# Substitutions in a minibinder against a Marinobacterium ATPase

The target is an ATPase from Marinobacterium, possibly a single domain of it.

Target sequence: MQIDTFRDIIHWTKAYHQQLSDSLKKSSDANRDEKARLLLDYLSEHEAKLARAVDAFEKSDNLKALNTWVMEYLDKKPIKSFAQIDAPFADLSAEEIIQRVEEEHRDIVELYKFLAGRAVATPAVDLLEELAALERHEAMRLSNASNMLGDI

Starting binder: EEFKKIKKAFERFVEEEEKIYKEEKKEFSGLSNPDVGVVFLDFADQALFEWIIFWAKLLEVSLKRKKEKK

A model of the two together, with the target as the first chain:
Amino acid sequence: MQIDTFRDIIHWTKAYHQQLSDSLKKSSDANRDEKARLLLDYLSEHEAKLARAVDAFEKSDNLKALNTWVMEYLDKKPIKSFAQIDAPFADLSAEEIIQRVEEEHRDIVELYKFLAGRAVATPAVDLLEELAALERHEAMRLSNASNMLGDI
Amino acid sequence: EEFKKIKKAFERFVEEEEKIYKEEKKEFSGLSNPDVGVVFLDFADQALFEWIIFWAKLLEVSLKRKKEKK
Repeated sequence: MQIDTFRDIIHWTKAYHQQLSDSLKKSSDANRDEKARLLLDYLSEHEAKLARAVDAFEKSDNLKALNTWVMEYLDKKPIKSFAQIDAPFADLSAEEIIQRVEEEHRDIVELYKFLAGRAVATPAVDLLEELAALERHEAMRLSNASNMLGDI
Repeated sequence: EEFKKIKKAFERFVEEEEKIYKEEKKEFSGLSNPDVGVVFLDFADQALFEWIIFWAKLLEVSLKRKKEKK
């Protein structure tokens, strides 16, 4: 995906969560542990819904922030690709799966915080901080679930 | 036994979830873009409901395993 503007970052985030959803679903078909399959099915649907929530955010009337050019900021922080792994969770336990997914959400939080620290336009900073807050709360909820799954 | 452990973990999940939800509600209600806050709160409500369904399914699975043990 070519990324020139903050709108492109939001498109990347939407696509990333959808790809994560697809990978979780594929892994659920392959994982032999019933508890892990239940978690993978839930997380797959959850990530797909998050992708749609991010899409709704993009359609807000904050067009000035969305069209802010960001290419030069991204040269210093590589955006990782998820698409190379067909079923990355197929051999993982439920605890390993949720910790891995939590790490993905925390990585997105760090990306948005990095970009917000470099944005010169206040609407772009607000946009990135609001998206970071969404992803941070998702990471907190995943951490809660991870802790409780680790106790069983 | 497995069911009792899962039930206790679920109860603790709900306790911590209440704390997370309170913080989330404050933050999303105070966003400079109130329309964005509404979307995020709606998503958070749906996510919480779906987590509860996940825990219910996990308890159901543990009951099946309990019946199958000798």

Every structure here is computed rather than measured, as is every judgment of whether a change strengthens, weakens or preserves binding.

## Round 1: F28I

Taken alone, F28I is predicted to bind less tightly than the template, the best design so far. The binder's F28, in helix 1, lies against target A133, L134 and H137, whereas isoleucine makes no lasting contact. The shorter, branched side chain probably cannot reach this patch, and F28 stays.

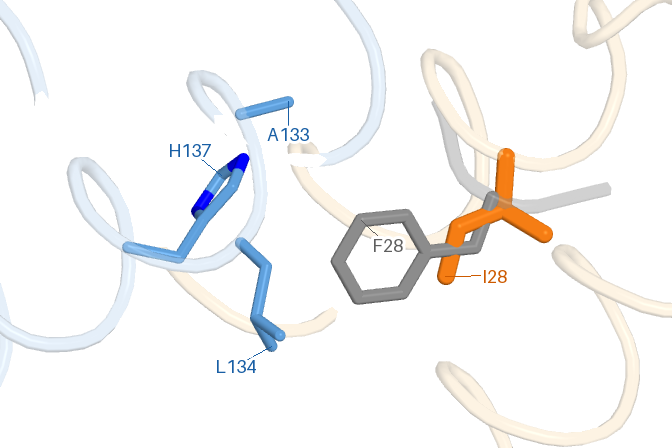
F28I beside target A133, L134 and H137, with the old side chain gray, the new one orange and target residues blue. Only one of the repeated predictions is pictured each time, with dashes for its possible hydrogen bonds; the discussion ignores those that don't recur across predictions.

## Round 2: I6F+F13L+F28L

The short version for I6F+F13L+F28L: likely much worse binding. In helix 1, F6 still meets target I152, but L28 loses its hold. L13 keeps target M148 while giving up A145 and N144, including a backbone hydrogen bond. Losing two aromatic rings plausibly explains the drop, though their effects cannot be separated.

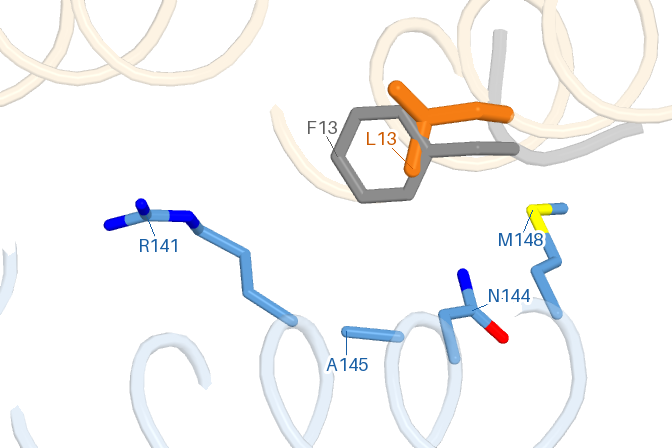
F13L with target R141, N144, A145 and M148.

## Round 3: E50M

With E50M installed, the binder is expected to be far inferior. Its E50, in helix 2, rests against target Y42 and forms a salt bridge with target K49. Methionine keeps neither contact and the binder shifts, suggesting that the charge pair helps position it.

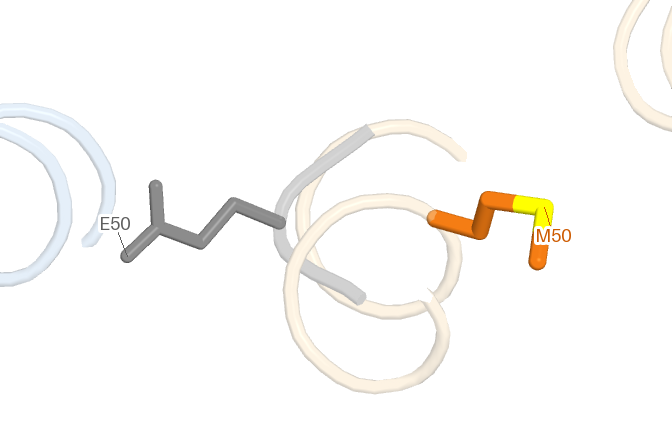
E50M with the old binder laid onto the new pose, and no target residue close enough to draw.

## Round 4: R12K

In the model, R12K performs like the template. Arginine and lysine both lay a long side chain from helix 1 against target M148, so little changes. A tie leaves the template as it is.

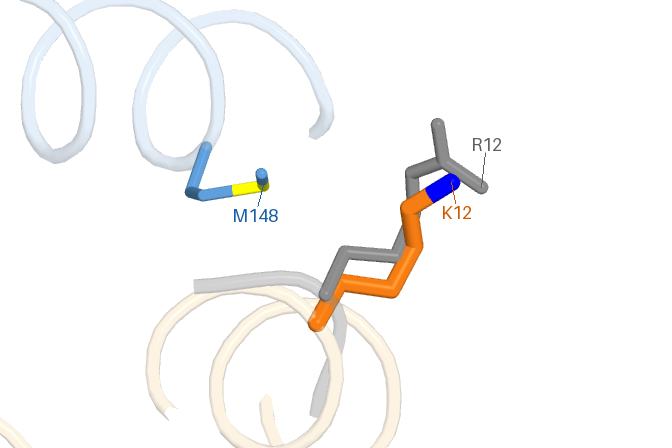
R12K next to target M148.

## Round 5: A9R+E23K+A44H

According to the prediction, A9R+E23K+A44H makes the binder worse at holding the target. R9 adds a salt bridge to target D151, while K23 and H44 only graze the surface. Nearby, the binder's I6 and R12 lose contacts and F13 loses its hydrogen bond, which may outweigh the new bridge.

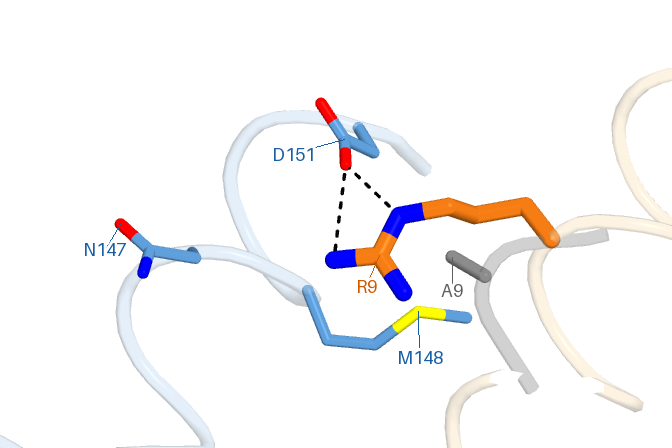
A9R with target N147, M148 and D151, the old binder laid onto the new pose.

## Round 6: E27P+F28N+Q46M

Taken together, E27P+F28N+Q46M is predicted to bind far less tightly, and the model cannot place the binder reliably. The changes remove the binder's E27, which bonded to target R136 and H137, and the F28 ring; Q46 was peripheral. Proline may also distort the end of helix 1, but no single cause is isolated.

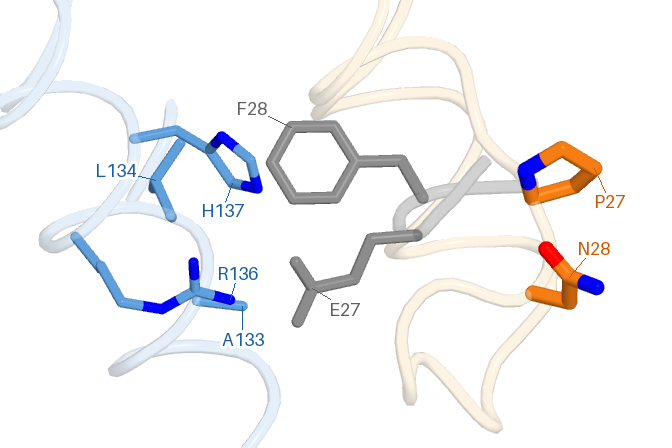
F28N and E27P laid onto the earlier pose, with target A133, L134, R136 and H137.

## Round 7: V61I

The short version for V61I: likely no change. Near the end of helix 2, both side chains touch target E34, and the extra carbon seems to add little.

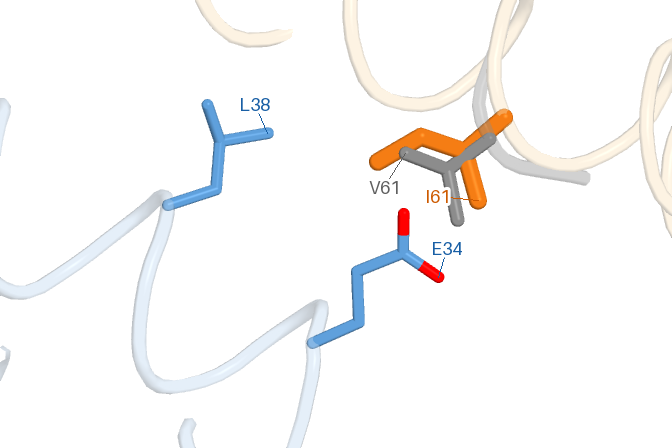
V61I beside target E34 and L38.

## Round 8: E27G

With E27G installed, the binder is expected to be equivalent to the template. Glycine gives up the salt bridge to target R136 and the hydrogen bond to H137. These bonds appear dispensable, perhaps because water competes for them, so their loss alone is unlikely to explain round 6.

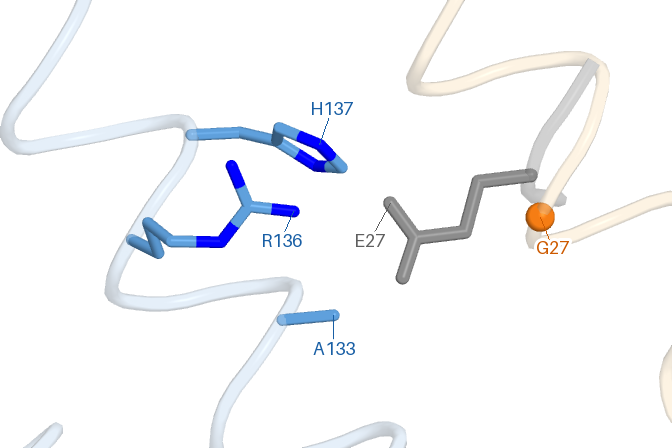
E27G with target A133, R136 and H137.

## Round 9: R12Q

R12Q performs like the template in the prediction. Glutamine drops both the positive charge and the contact with target M148, which suggests neither contributes much here.

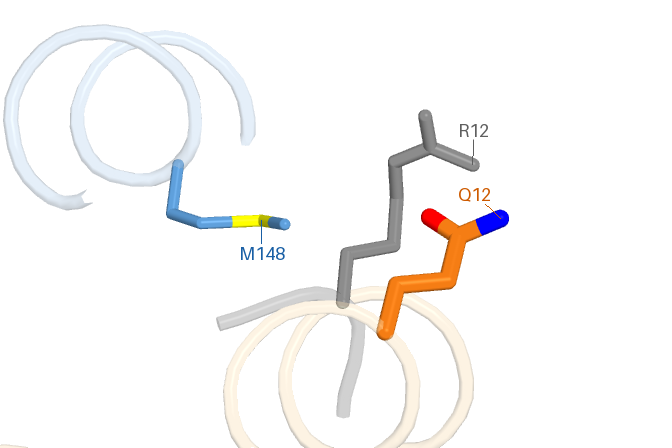
R12Q near target M148.

## Round 10: Y21D

According to the prediction, Y21D makes the binder no better or worse at holding the target. Tyrosine in helix 1 only brushes target R141, while aspartate forms a salt bridge with it. The binder's E17 and E24 already pair with that arginine, so another acid may be redundant.

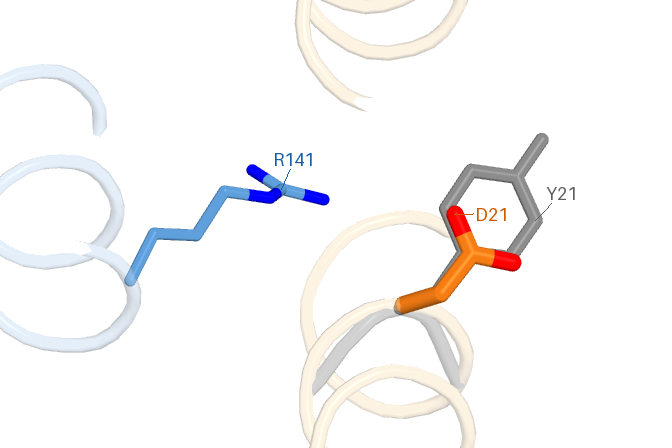
Y21D beside target R141.

## Round 11: E17L+F43L+L58F

As a set, E17L+F43L+L58F is predicted to bind far less tightly, with no dependable placement on the target. In the template, E17 pairs with target R141, L58 touches target K35, and F43 reaches from helix 2 to target H46, K49, L50, A53, L134 and E138. Shrinking that well-surrounded ring is a plausible cause, though unproven.

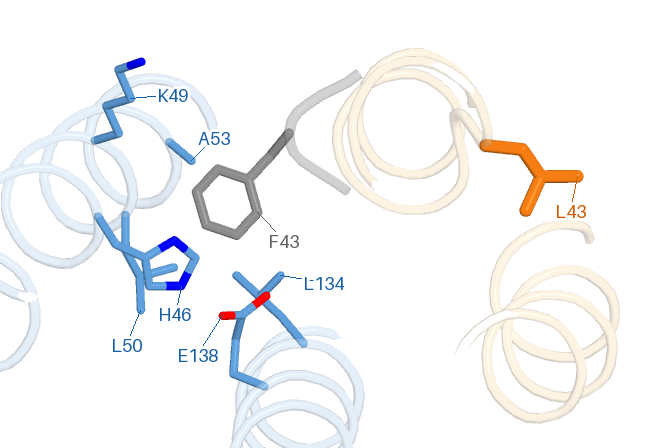
F43L laid onto the earlier pose, with target H46, K49, L50, A53, L134 and E138.

## Round 12: E50L

The short version for E50L: likely much worse binding, with no reliable pose. Like methionine, leucine cannot pair with target K49. Two hydrophobic replacements now point to a need for negative charge here.

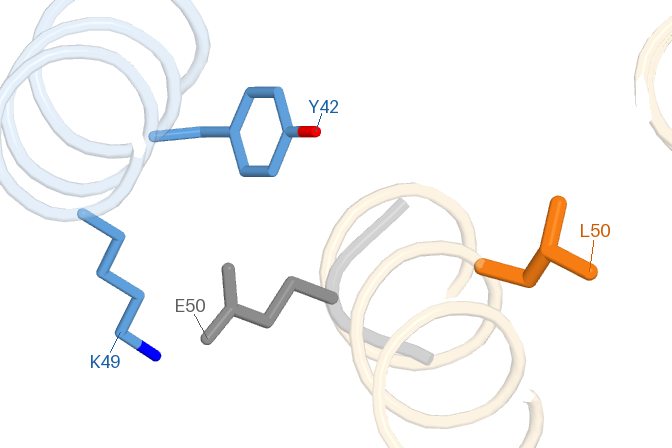
E50L laid onto the earlier pose, with target Y42 and K49.

## Round 13: R12L

With R12L installed, the binder should prove equivalent in predicted binding. Leucine, though hydrophobic, does not settle against target M148. Charged, polar and nonpolar replacements have all tied at this position.

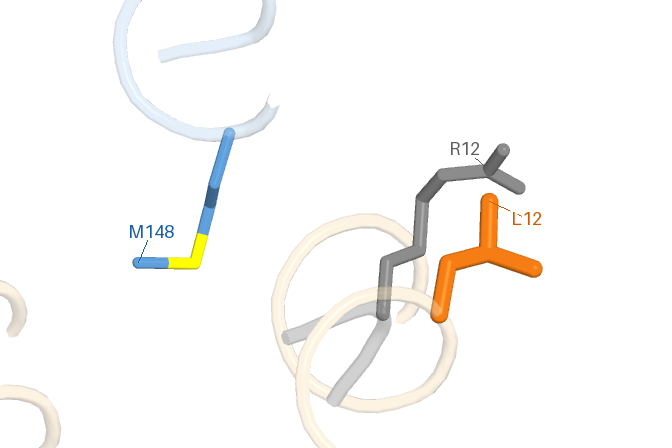
R12L near target M148.

## Round 14: I6W+F13Q+V36H

In the model, I6W+F13Q+V36H underperforms the template. W6 keeps target I152, and H36, in helix 2, adds hydrogen bonds to target D61 and E130. Q13 loses target A145 and the backbone hydrogen bond to N144. Replacing F13 is again a suspect, although burying a polar histidine could also cost something.

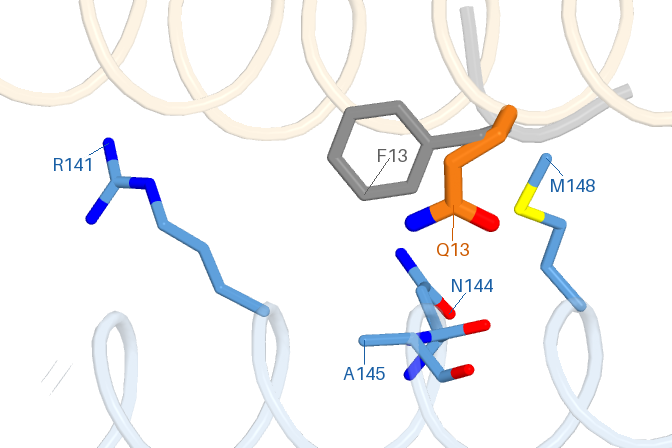
F13Q with target R141, N144, A145 and M148.

## Round 15: F43Y

According to the prediction, F43Y makes the binder better at holding the target. The ring still lies against target L50, A53 and L134, and tyrosine adds hydrogen bonds to target H46 and E138. Its hydroxyl probably satisfies polar groups bordering this hydrophobic patch, which phenylalanine cannot do. This variant becomes the template.

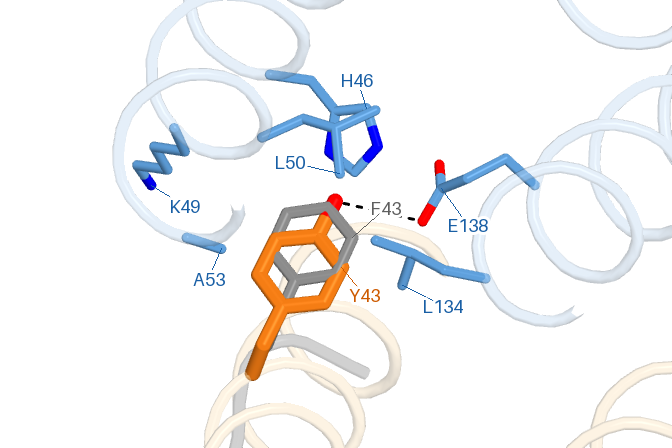
F43Y among target H46, K49, L50, A53, L134 and E138.

## Round 16: E24N+F54V+W55V

Taken together, E24N+F54V+W55V may well bind as tightly as the new template, by prediction. N24 loses the salt bridge to target R141. In helix 2, V54 keeps only target Y42, and V55 largely withdraws from target L39, I98, A145, M148 and L149. The contacts do not explain why so much loss is tolerated.

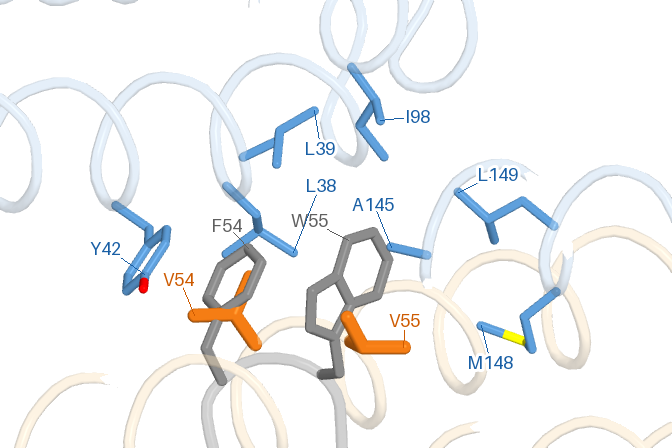
W55V and F54V with target L38, L39, Y42, I98, A145, M148 and L149.

## Round 17: W55I

The short version for W55I: likely no change. Isoleucine retains only target M148 from the tryptophan's broad hydrophobic patch. As with valine, the result suggests that a side chain can touch many residues without being essential.

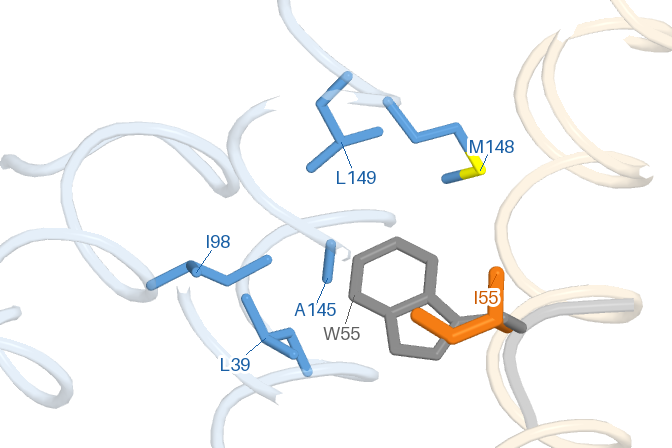
W55I with target L39, I98, A145, M148 and L149.

## Round 18: S32T+E50D+L58F

With S32T+E50D+L58F installed, the binder is expected to be superior. T32, in the loop between the helices, keeps the backbone hydrogen bond to target E130 and adds another. D50 preserves the salt bridge to target K49 and touches Y42. F58 keeps target K35 and trades L38 for A94 and L149. Any of these could supply the gain, and all three enter the template.

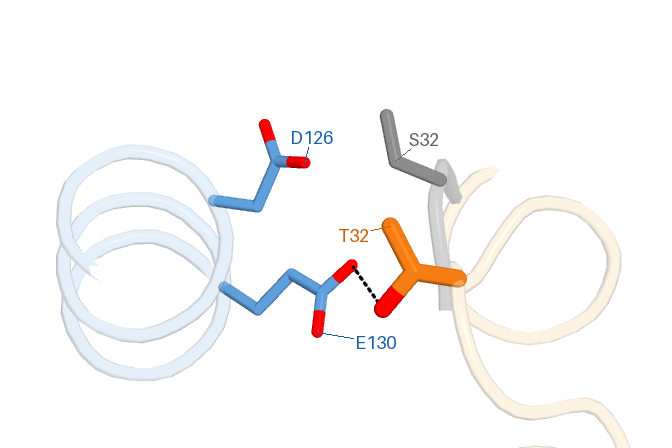
S32T beside target D126 and E130.

## Round 19: F13L+E23D+N33H

In the prediction, F13L+E23D+N33H underperforms the template. D23 still touches target H137, and H33 in the loop gains a hydrogen bond to target N62. L13 loses target A145 and the backbone hydrogen bond to N144, echoing the earlier replacements of F13. The variant is set aside.

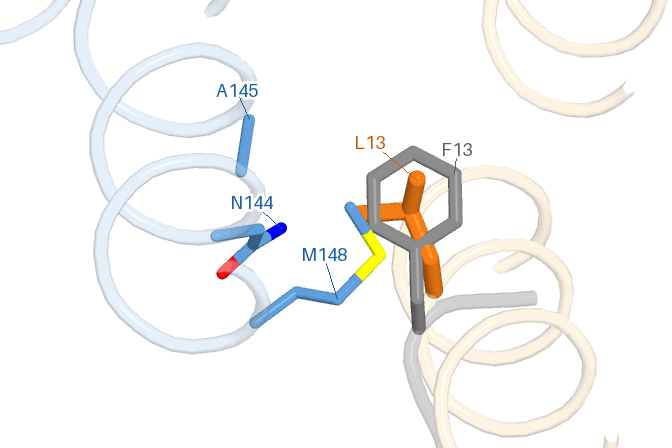
F13L with target N144, A145 and M148.

## The final design

The best design comes from round 18 and carries S32T+F43Y+E50D+L58F. Its predicted binding is far better than the starting binder's, and its interface is modelled with confidence.

Final binder: EEFKKIKKAFERFVEEEEKIYKEEKKEFSGLTNPDVGVVFLDYADQALFDWIIFWAKFLEVSLKRKKEKK

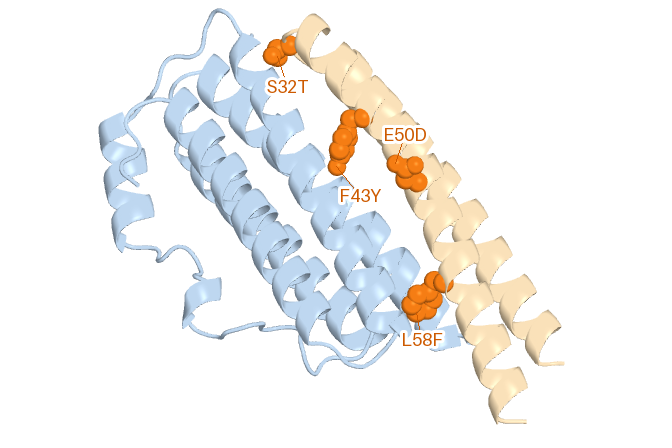
The final complex, with the target pale blue, the binder pale orange and side chains that differ from the start as orange spheres.

## What this target wants

The predictions favor an acid at binder position 50, facing target K49, and tyrosine at 43, where a ring covers target L50 and A53 and a hydroxyl reaches H46 and E138. They favor phenylalanine at 28, against target L134, and probably at 13, against target N144, A145 and M148, although F13 was never changed alone. T32 and F58 are supported only in combination with D50.

Binder positions 12, 21, 27, 55 and 61 tolerate the single substitutions tried, and added salt bridges bring no evident predicted gain. The changes to avoid are hydrophobic residues at 50 and smaller, nonaromatic side chains at 28 and, less certainly, at 13 and 43.